Researcher: A lysine on one helix of this HEPN domain-containing protein sits among the aromatic rings of our starting nanobody, paired with a glutamate. Here are both chains, numbered sequentially.

Target: MKKLTEEWLRAAKDDLDVIEKILGEAHLSHITAFHAQQCIEKVFKAVYEEHGIESRKIHNLITLYGGIEDVLGQEMDLALLKTLDSLYIEARYPGELGLLPSGRPSLADAEKFSDYAKSVYEGVRTLLERR

Starting nanobody: QVQLVESGGGLVQAGGSLRLSCAASGFTNDIDAGYWYRQAPGKEREWVAAIFSYKDFIEYADSVKGRFTISRDNAKNTVYLQMNSLKPEDTAVYYCYVEDDDDYWGQGTQVTVSA

In silico complex, binder last:
């Protein structure tokens, strides 16, 4: 595994570590969603790096997935990726509205985002370590 | 220089229709993702619909599903929102948000639905 690929995975793991510390806090559920999106983005960028595919400087998970779908070896939940992308956008533009246009995600939704990010991280780490 | 221009807003009676356009200029690439958001007076901005270049994946907010249709025309770098069966609660400023290699917001277009 390339050194930069390992650095992407380490950075993705840091996002999971942050989630672990805040997951029980209902008022931080949108921050959990933010870090889940960041984890998956970094995991996808690790795949771009390891396979020598030209990396894009974007945050959109569905677009990033489309560039690595053939080598990722697992099907992504597009509706869940869209939800994370939307929450990421809302977190970046809180000015006139605040962070919560539809309210914060529930704790159950935050747990779902956390579990999904862990699953993607571990599946990709296992895939890239077998190369 | 990249610009997004929304158009097509206006005043309409309940049950009516409007078609919003979000025309992108200055883009060097196709639009990767297009979103419509709306903000009613005194409320927070909320997501309405999204369209992605990846397999033309489309999703809608539950409140508009079956009434609104998002689409795009890559030749014109334009994202559309067809709004049918409009209700007073659809009254808002509608914003488009577009992602390419960077992200951009439009200026907003007012939609007013009278009872």
């Amino acid at each position: 595994m390339k050194k930069l690929t390992e650095e992407w995975l380490r950075a993705a793991k840091d996002d999971l570590d942050v989630i672990e510390k805040i997951l029980g806090e209902a008022h931080l559920s949108h921050i959990t969603a933010f870090h889940a999106q960041q984890c998956i983005e970094k995991v996808f960028k690790a795949v771009y790096e390891e396979h020598g595919i030209e990396s894009r400087k974007i945050h959109n998970l569905i677009t990033l997935y489309g560039g690595i779908e053939d080598v990722l070896g697992q099907e992504m939940d597009l509706a869940l990726l869209k939800t994370l992308d939307s929450l990421y956008i809302e977190a970046r533009y809180p000015g006139e509205l605040g962070l919560l246009p539809s309210g914060r995600p529930s704790l159950a939704d935050a747990e779902k985002f956390s579990d999904y990010a862990k699953s993607v991280y571990e599946g990709v780490r296992t895939l890239l370590e077998r190369r | 220089q990249v610009q997004l221009v929304e158009s097509g807003g206006g005043l309409v009676q309940a049950g009516g229709s409007l078609r919003l356009s979000c025309a992108a200029s200055g883009f060097t690439n196709d639009i990767d993702a297009g979103y419509w958001y709306r903000q009613a007076p005194g409320k927070e901005r909320e997501w309405v619909a999204a369209i992605f270049s990846y397999k033309d994946f489309i999703e809608y907010a539950d409140s508009v599903k079956g009434r609104f249709t998002i689409s795009r025309d890559n030749a014109k770098n334009t994202v559309y929102l067809q709004m049918n069966s409009l209700k007073p609660e659809d009254t808002a400023v509608y914003y488009c948000y577009v992602e390419d290699d960077d992200d951009y917001w439009g200026q907003g277009t007012q939609v007013t639905v009278s009872a």

How does that lysine fit into the site?

Modeller: It is target K82, on a helical face with I62, L78 and I89, flanked by charged residues such as R56 and E69. Every structure and binding effect here is a computed estimate, untested by experiment. Each variant is compared with the parent sequence, the best design so far.

Researcher: Take Y35I/F57I/E59Q/E99Y. Binder Y35 and E99 hydrogen-bond to target N60, F57 lies against target I62 and L78, and E59 pairs with K82.

Modeller: The calculation strongly disfavors it and finds no reliable placement. Several polar links are disturbed together, so no single swap can be blamed.

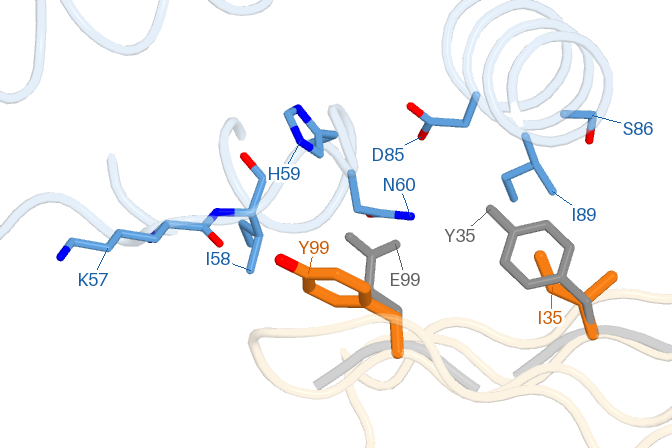
E99Y and Y35I near target N60 and I89, overlaid on the parent's pose, with old side chains gray, new ones orange and target residues blue. Here and below, any dashes link polar atoms that lie close in one sampled model; only those that persist from model to model count as bonds in the text.

Researcher: What about F52S? This CDR2 ring rests on target N60, I62 and K82.

Modeller: It is predicted to bind more weakly, with an uncertain pose. Serine is probably too small and polar to cover I62.

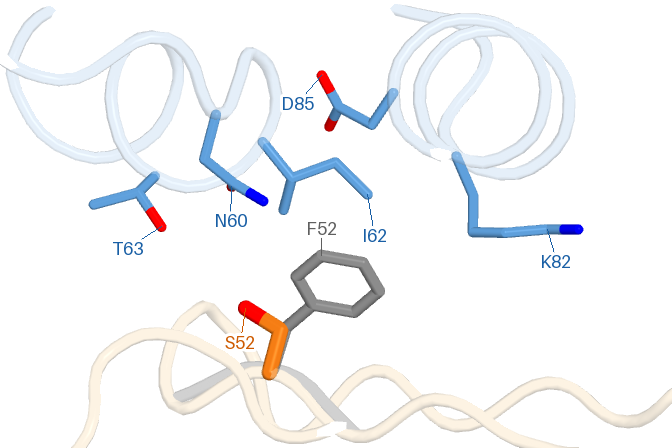
F52S overlaid on the parent's pose, near target N60, I62 and K82.

Researcher: And K55R, where the CDR2 lysine forms a salt bridge with target E69?

Modeller: Predicted affinity is essentially unchanged. Arginine reaches target E75 as well, and binder Y97 gains a hydrogen bond to target R92, but the parent sequence stays.

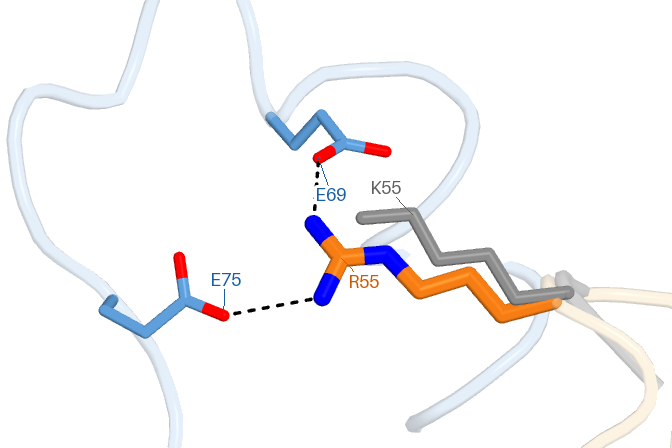
K55R with target E69 and E75.

Researcher: Next is D32W/F52W/E59M/D100M. Binder D32 and E59 pair with target R56 and K82, F52 covers I62, and D100 grazes target R56 and I58.

Modeller: This is expected to reduce affinity sharply, and no dependable pose emerges. Lost charge pairs or crowding by the tryptophans could be responsible.

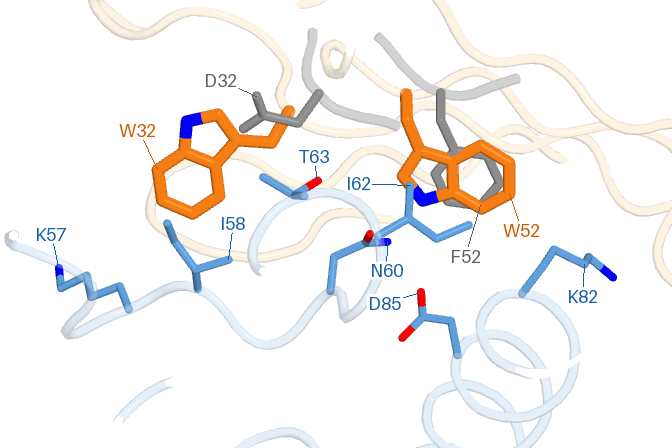
F52W and D32W near target I58, I62 and K82.

Researcher: Does F52I matter, given that ring's contacts with target N60, I62 and K82?

Modeller: The calculation rates it about level, so F52 remains. Isoleucine touches only I62, while binder F57 picks up target A79. Considering serine too, hydrophobic cover seems more important here than aromaticity.

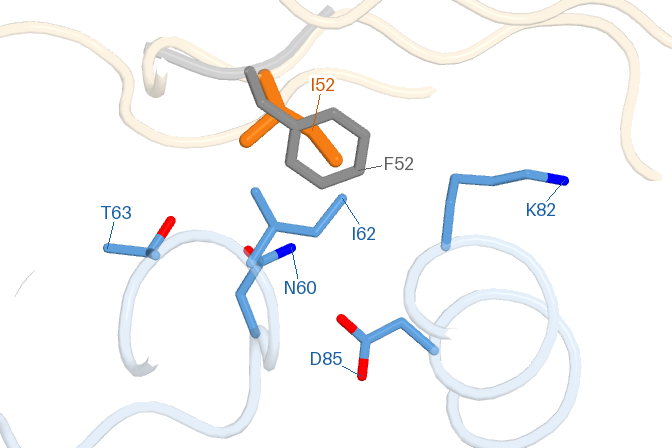
F52I with target N60, I62 and K82.

Researcher: In CDR3, D103 pairs with target R92 and hydrogen-bonds to Y93. What does D103E do?

Modeller: The modelled interface improves, and this becomes the parent sequence. Glutamate keeps R92 but loses the Y93 bond. Binder R45 gains contact with target L99, while binder E99 loses its backbone bonds to target H59 and N60. That exchange doesn't clearly explain the gain.

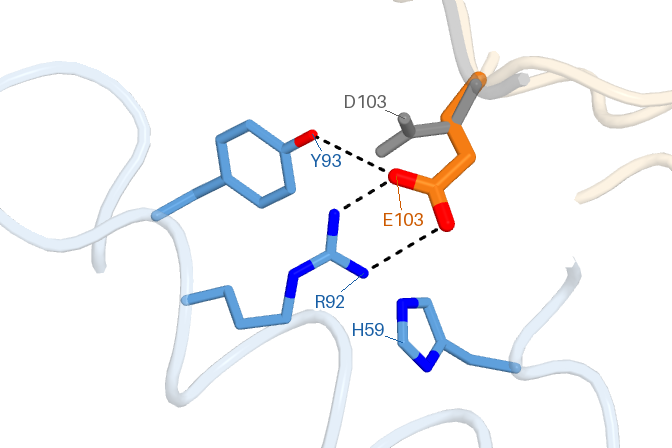
D103E with target H59, R92 and Y93.

Researcher: Now Y35W, in CDR1. The tyrosine bonds to target N60 and leans on I89.

Modeller: It is predicted to bind more tightly, so W35 is kept. Tryptophan gives up the N60 bond and spreads across target K82, D85, S86 and I89. Broad coverage of that helix is apparently worth more than the hydrogen bond.

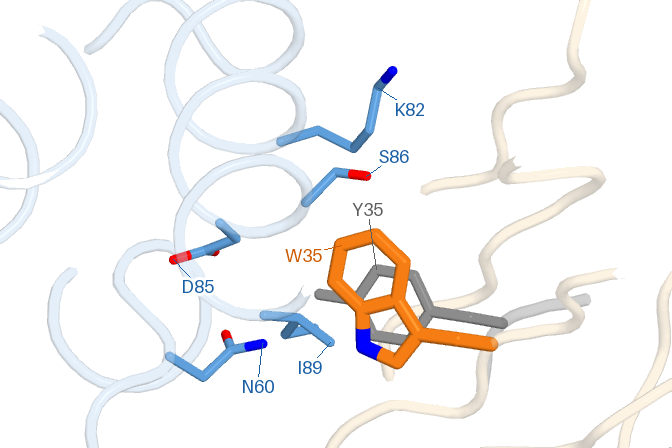
Y35W with target N60, K82, D85, S86 and I89.

Researcher: How about F52H/D101N? Binder F52 sits against target I62, and D101 forms a salt bridge with target R56.

Modeller: The modelled interaction gets much weaker. Histidine hydrogen-bonds to target N60 and T63, but asparagine loses the salt bridge and binder E99 lets go of its N60 contacts. The new bonds may not repay those losses and a more polar ring beside I62.

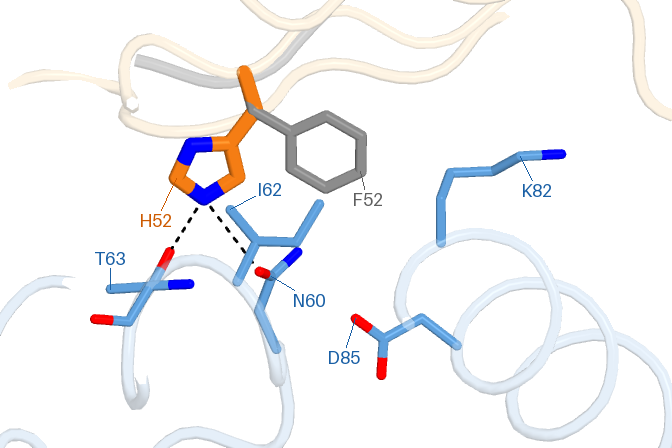
F52H with target N60, I62 and T63.

Researcher: K55Y/D101Y changes the binder residues paired with target E69 and R56. What follows?

Modeller: A large drop in predicted affinity, with no trustworthy pose. Tyrosine can form neither salt bridge, a plausible cause, though the two effects can't be separated.

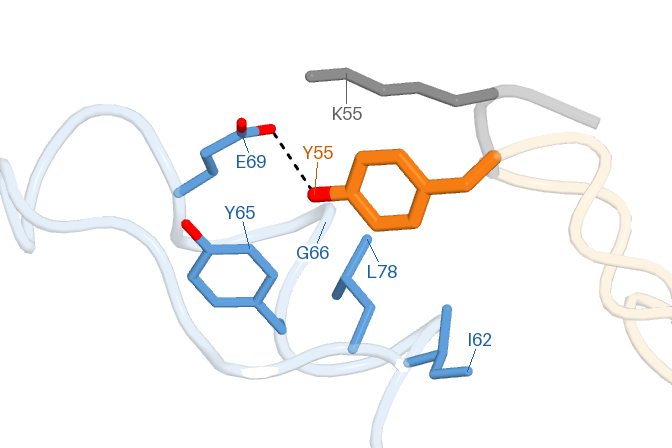
K55Y near target Y65, E69 and L78.

Researcher: Consider Y54T/F57D/Y97F/D100A. Binder Y54 lies across target I62, Y65, G66, E69 and L78, and F57 touches I62, L78, A79 and K82. Binder Y97 meets target I89, and D100's backbone bonds to R56.

Modeller: It is heavily disfavored by the calculation, and its placement is unresolved. I suspect the exchange of two CDR2 rings for small polar groups over a hydrophobic patch, although the other swaps may contribute.

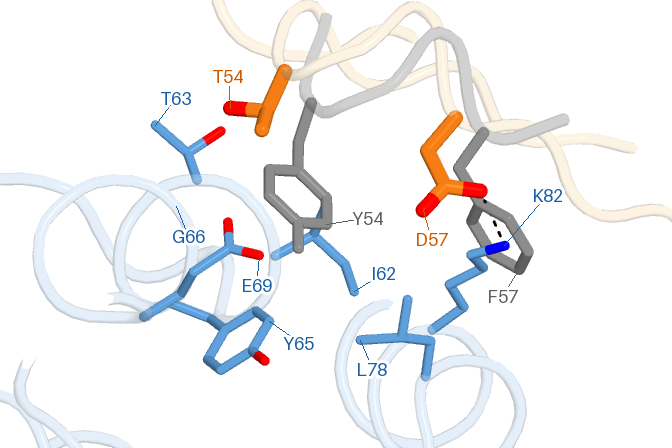
Y54T and F57D near target I62, Y65 and L78.

Researcher: And F57Y/Y97I? Binder F57 covers target I62, L78, A79 and K82, while Y97 rests on I89.

Modeller: The pair is expected to enhance affinity, and both carry forward. Y57 still covers I62 and L78 and bonds to the backbone of A79. I97 only skims I89, and binder Y37 gains a bond to target S86's backbone. The added bonds may help, but neither swap is isolated.

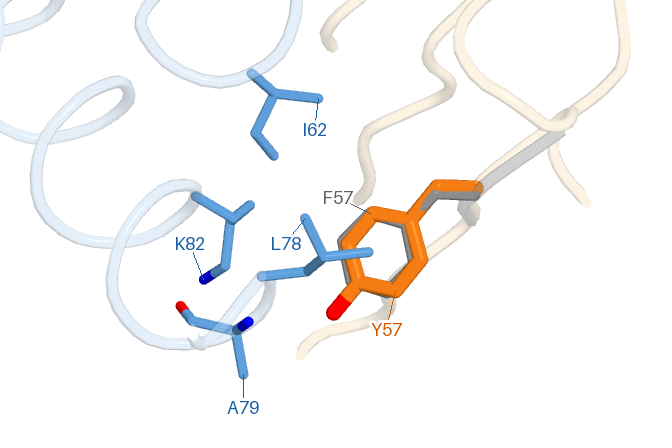
F57Y with target I62, L78, A79 and K82.

Researcher: Then W35Y/Y54F/I97Y/E103P. Binder W35 spans target K82 to I89, Y54 bonds to E69, I97 skims I89, and E103 touches I89 and pairs with R92.

Modeller: The modelled interface deteriorates badly. Y35 regains target N60 and Y97 settles on I89, but tryptophan's broad coverage disappears. F54 keeps its packing without the E69 bond, and proline loses the R92 pair. Binder Y37 and E99 also lose hydrogen bonds, leaving several possible causes.

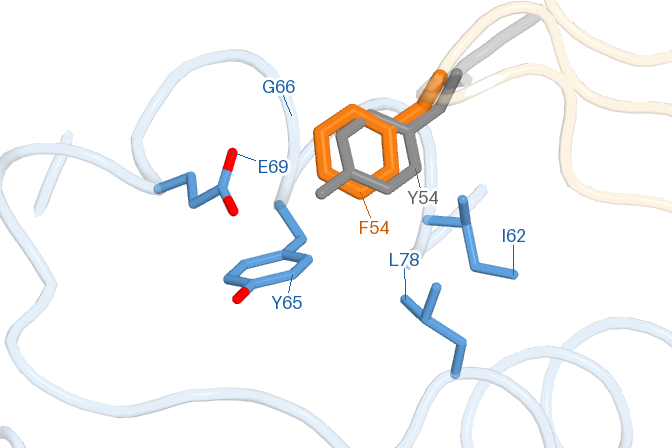
Y54F with target I62, Y65, G66, E69 and L78.

Researcher: What about W35Y alone, replacing the ring that spans target K82, D85, S86 and I89?

Modeller: It is predicted to bind far more weakly. Tyrosine restores the N60 bond but keeps only I89 from that group, and binder Y37 slips off I89. This supports the value of the larger ring and could account for much of the previous variant's loss.

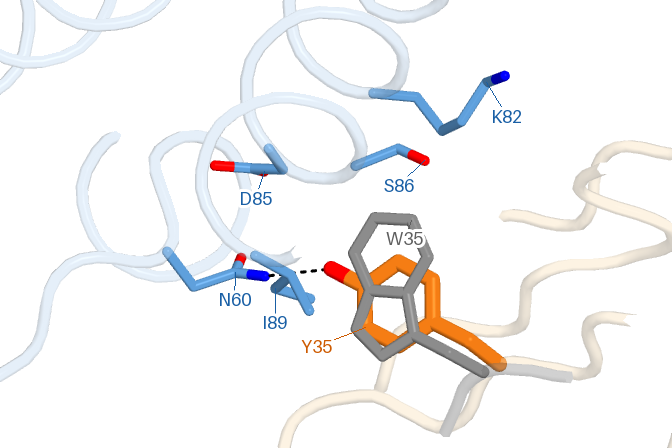
W35Y with target N60, K82, D85, S86 and I89.

Researcher: How does K55R fare in this parent sequence, where the lysine still pairs with target E69?

Modeller: The modelled interaction holds about steady, and the swap isn't adopted. Arginine pairs with E69 alone here. Either positive side chain seems adequate.

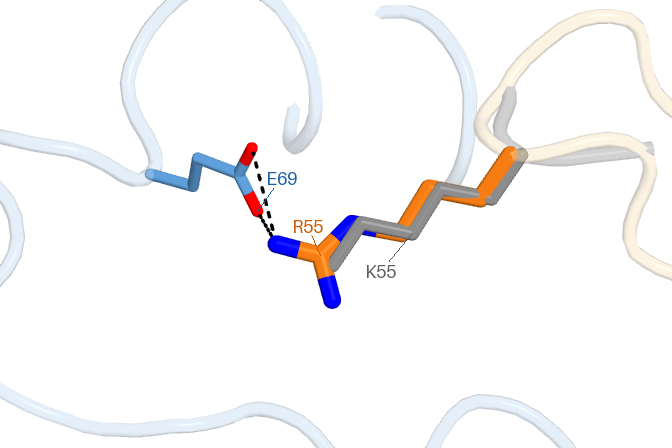
K55R with target E69.

Researcher: Take Y54F/K55R/D100H/E103P. Binder Y54 and K55 both engage target E69, D100 grazes R56 and I58, and E103 touches I89 and pairs with R92.

Modeller: This combination is favored by the calculation and becomes the parent sequence. F54 keeps its packing without the hydrogen bond, R55 pairs with target E69 and E75, H100 hardly meets R56, and P103 rests on Y93. The salt bridges to target R92 and K82 both go, so the contacts don't readily explain the gain, and no swap can take sole credit.

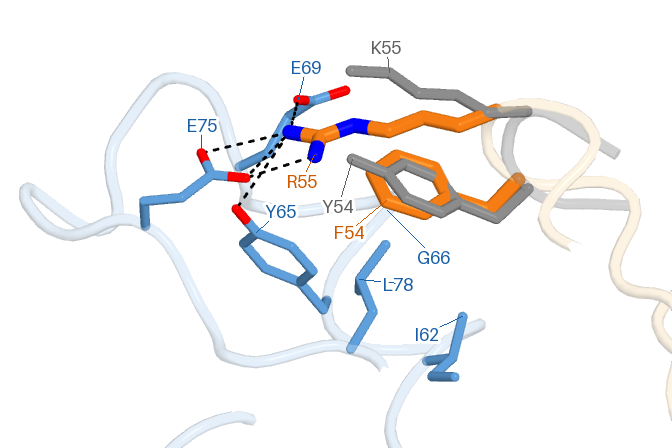
Y54F and K55R with target I62, Y65, E69, E75 and L78.

Researcher: Which design comes out best overall?

Modeller: That last one, carrying Y35W/Y54F/K55R/F57Y/Y97I/D100H/D103P relative to the start. It is predicted to bind far more tightly than the starting nanobody, with a confidently modelled interface.

Final sequence: QVQLVESGGGLVQAGGSLRLSCAASGFTNDIDAGWWYRQAPGKEREWVAAIFSFRDYIEYADSVKGRFTISRDNAKNTVYLQMNSLKPEDTAVYYCIVEHDDPYWGQGTQVTVSA

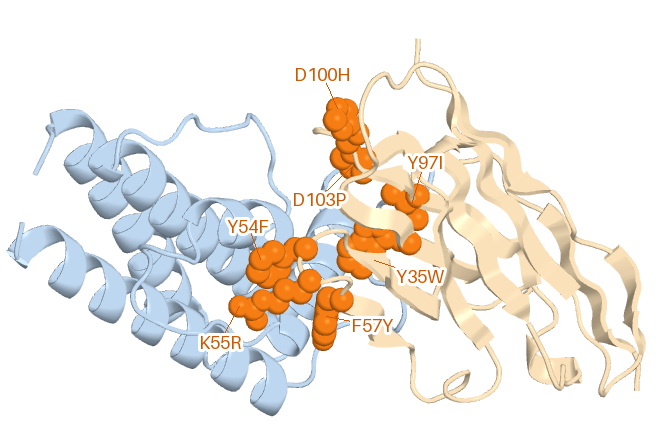
The final complex, target pale blue and binder pale orange, with side chains that differ from the start as orange spheres.

Researcher: So what does this target want from a binder?

Modeller: The predictions most clearly favor tryptophan at binder position 35, covering target K82, D85, S86 and I89. They also favor hydrophobic cover around target I62 and L78: phenylalanine or isoleucine at binder position 52, with aromatic rings at 54 and 57.

Around that core, the favored designs keep lysine or arginine at binder 55 facing target E69, aspartates at 32 and 101 facing R56, and E99 beside N60. The evidence for needing those residues comes from combined swaps, so it is less firm. The salt bridges to target R92 and K82 appear dispensable in the final setting.

The predictions argue against returning to tyrosine at 35, putting small polar residues over the hydrophobic patch, or removing the charges facing R56 and E69 together.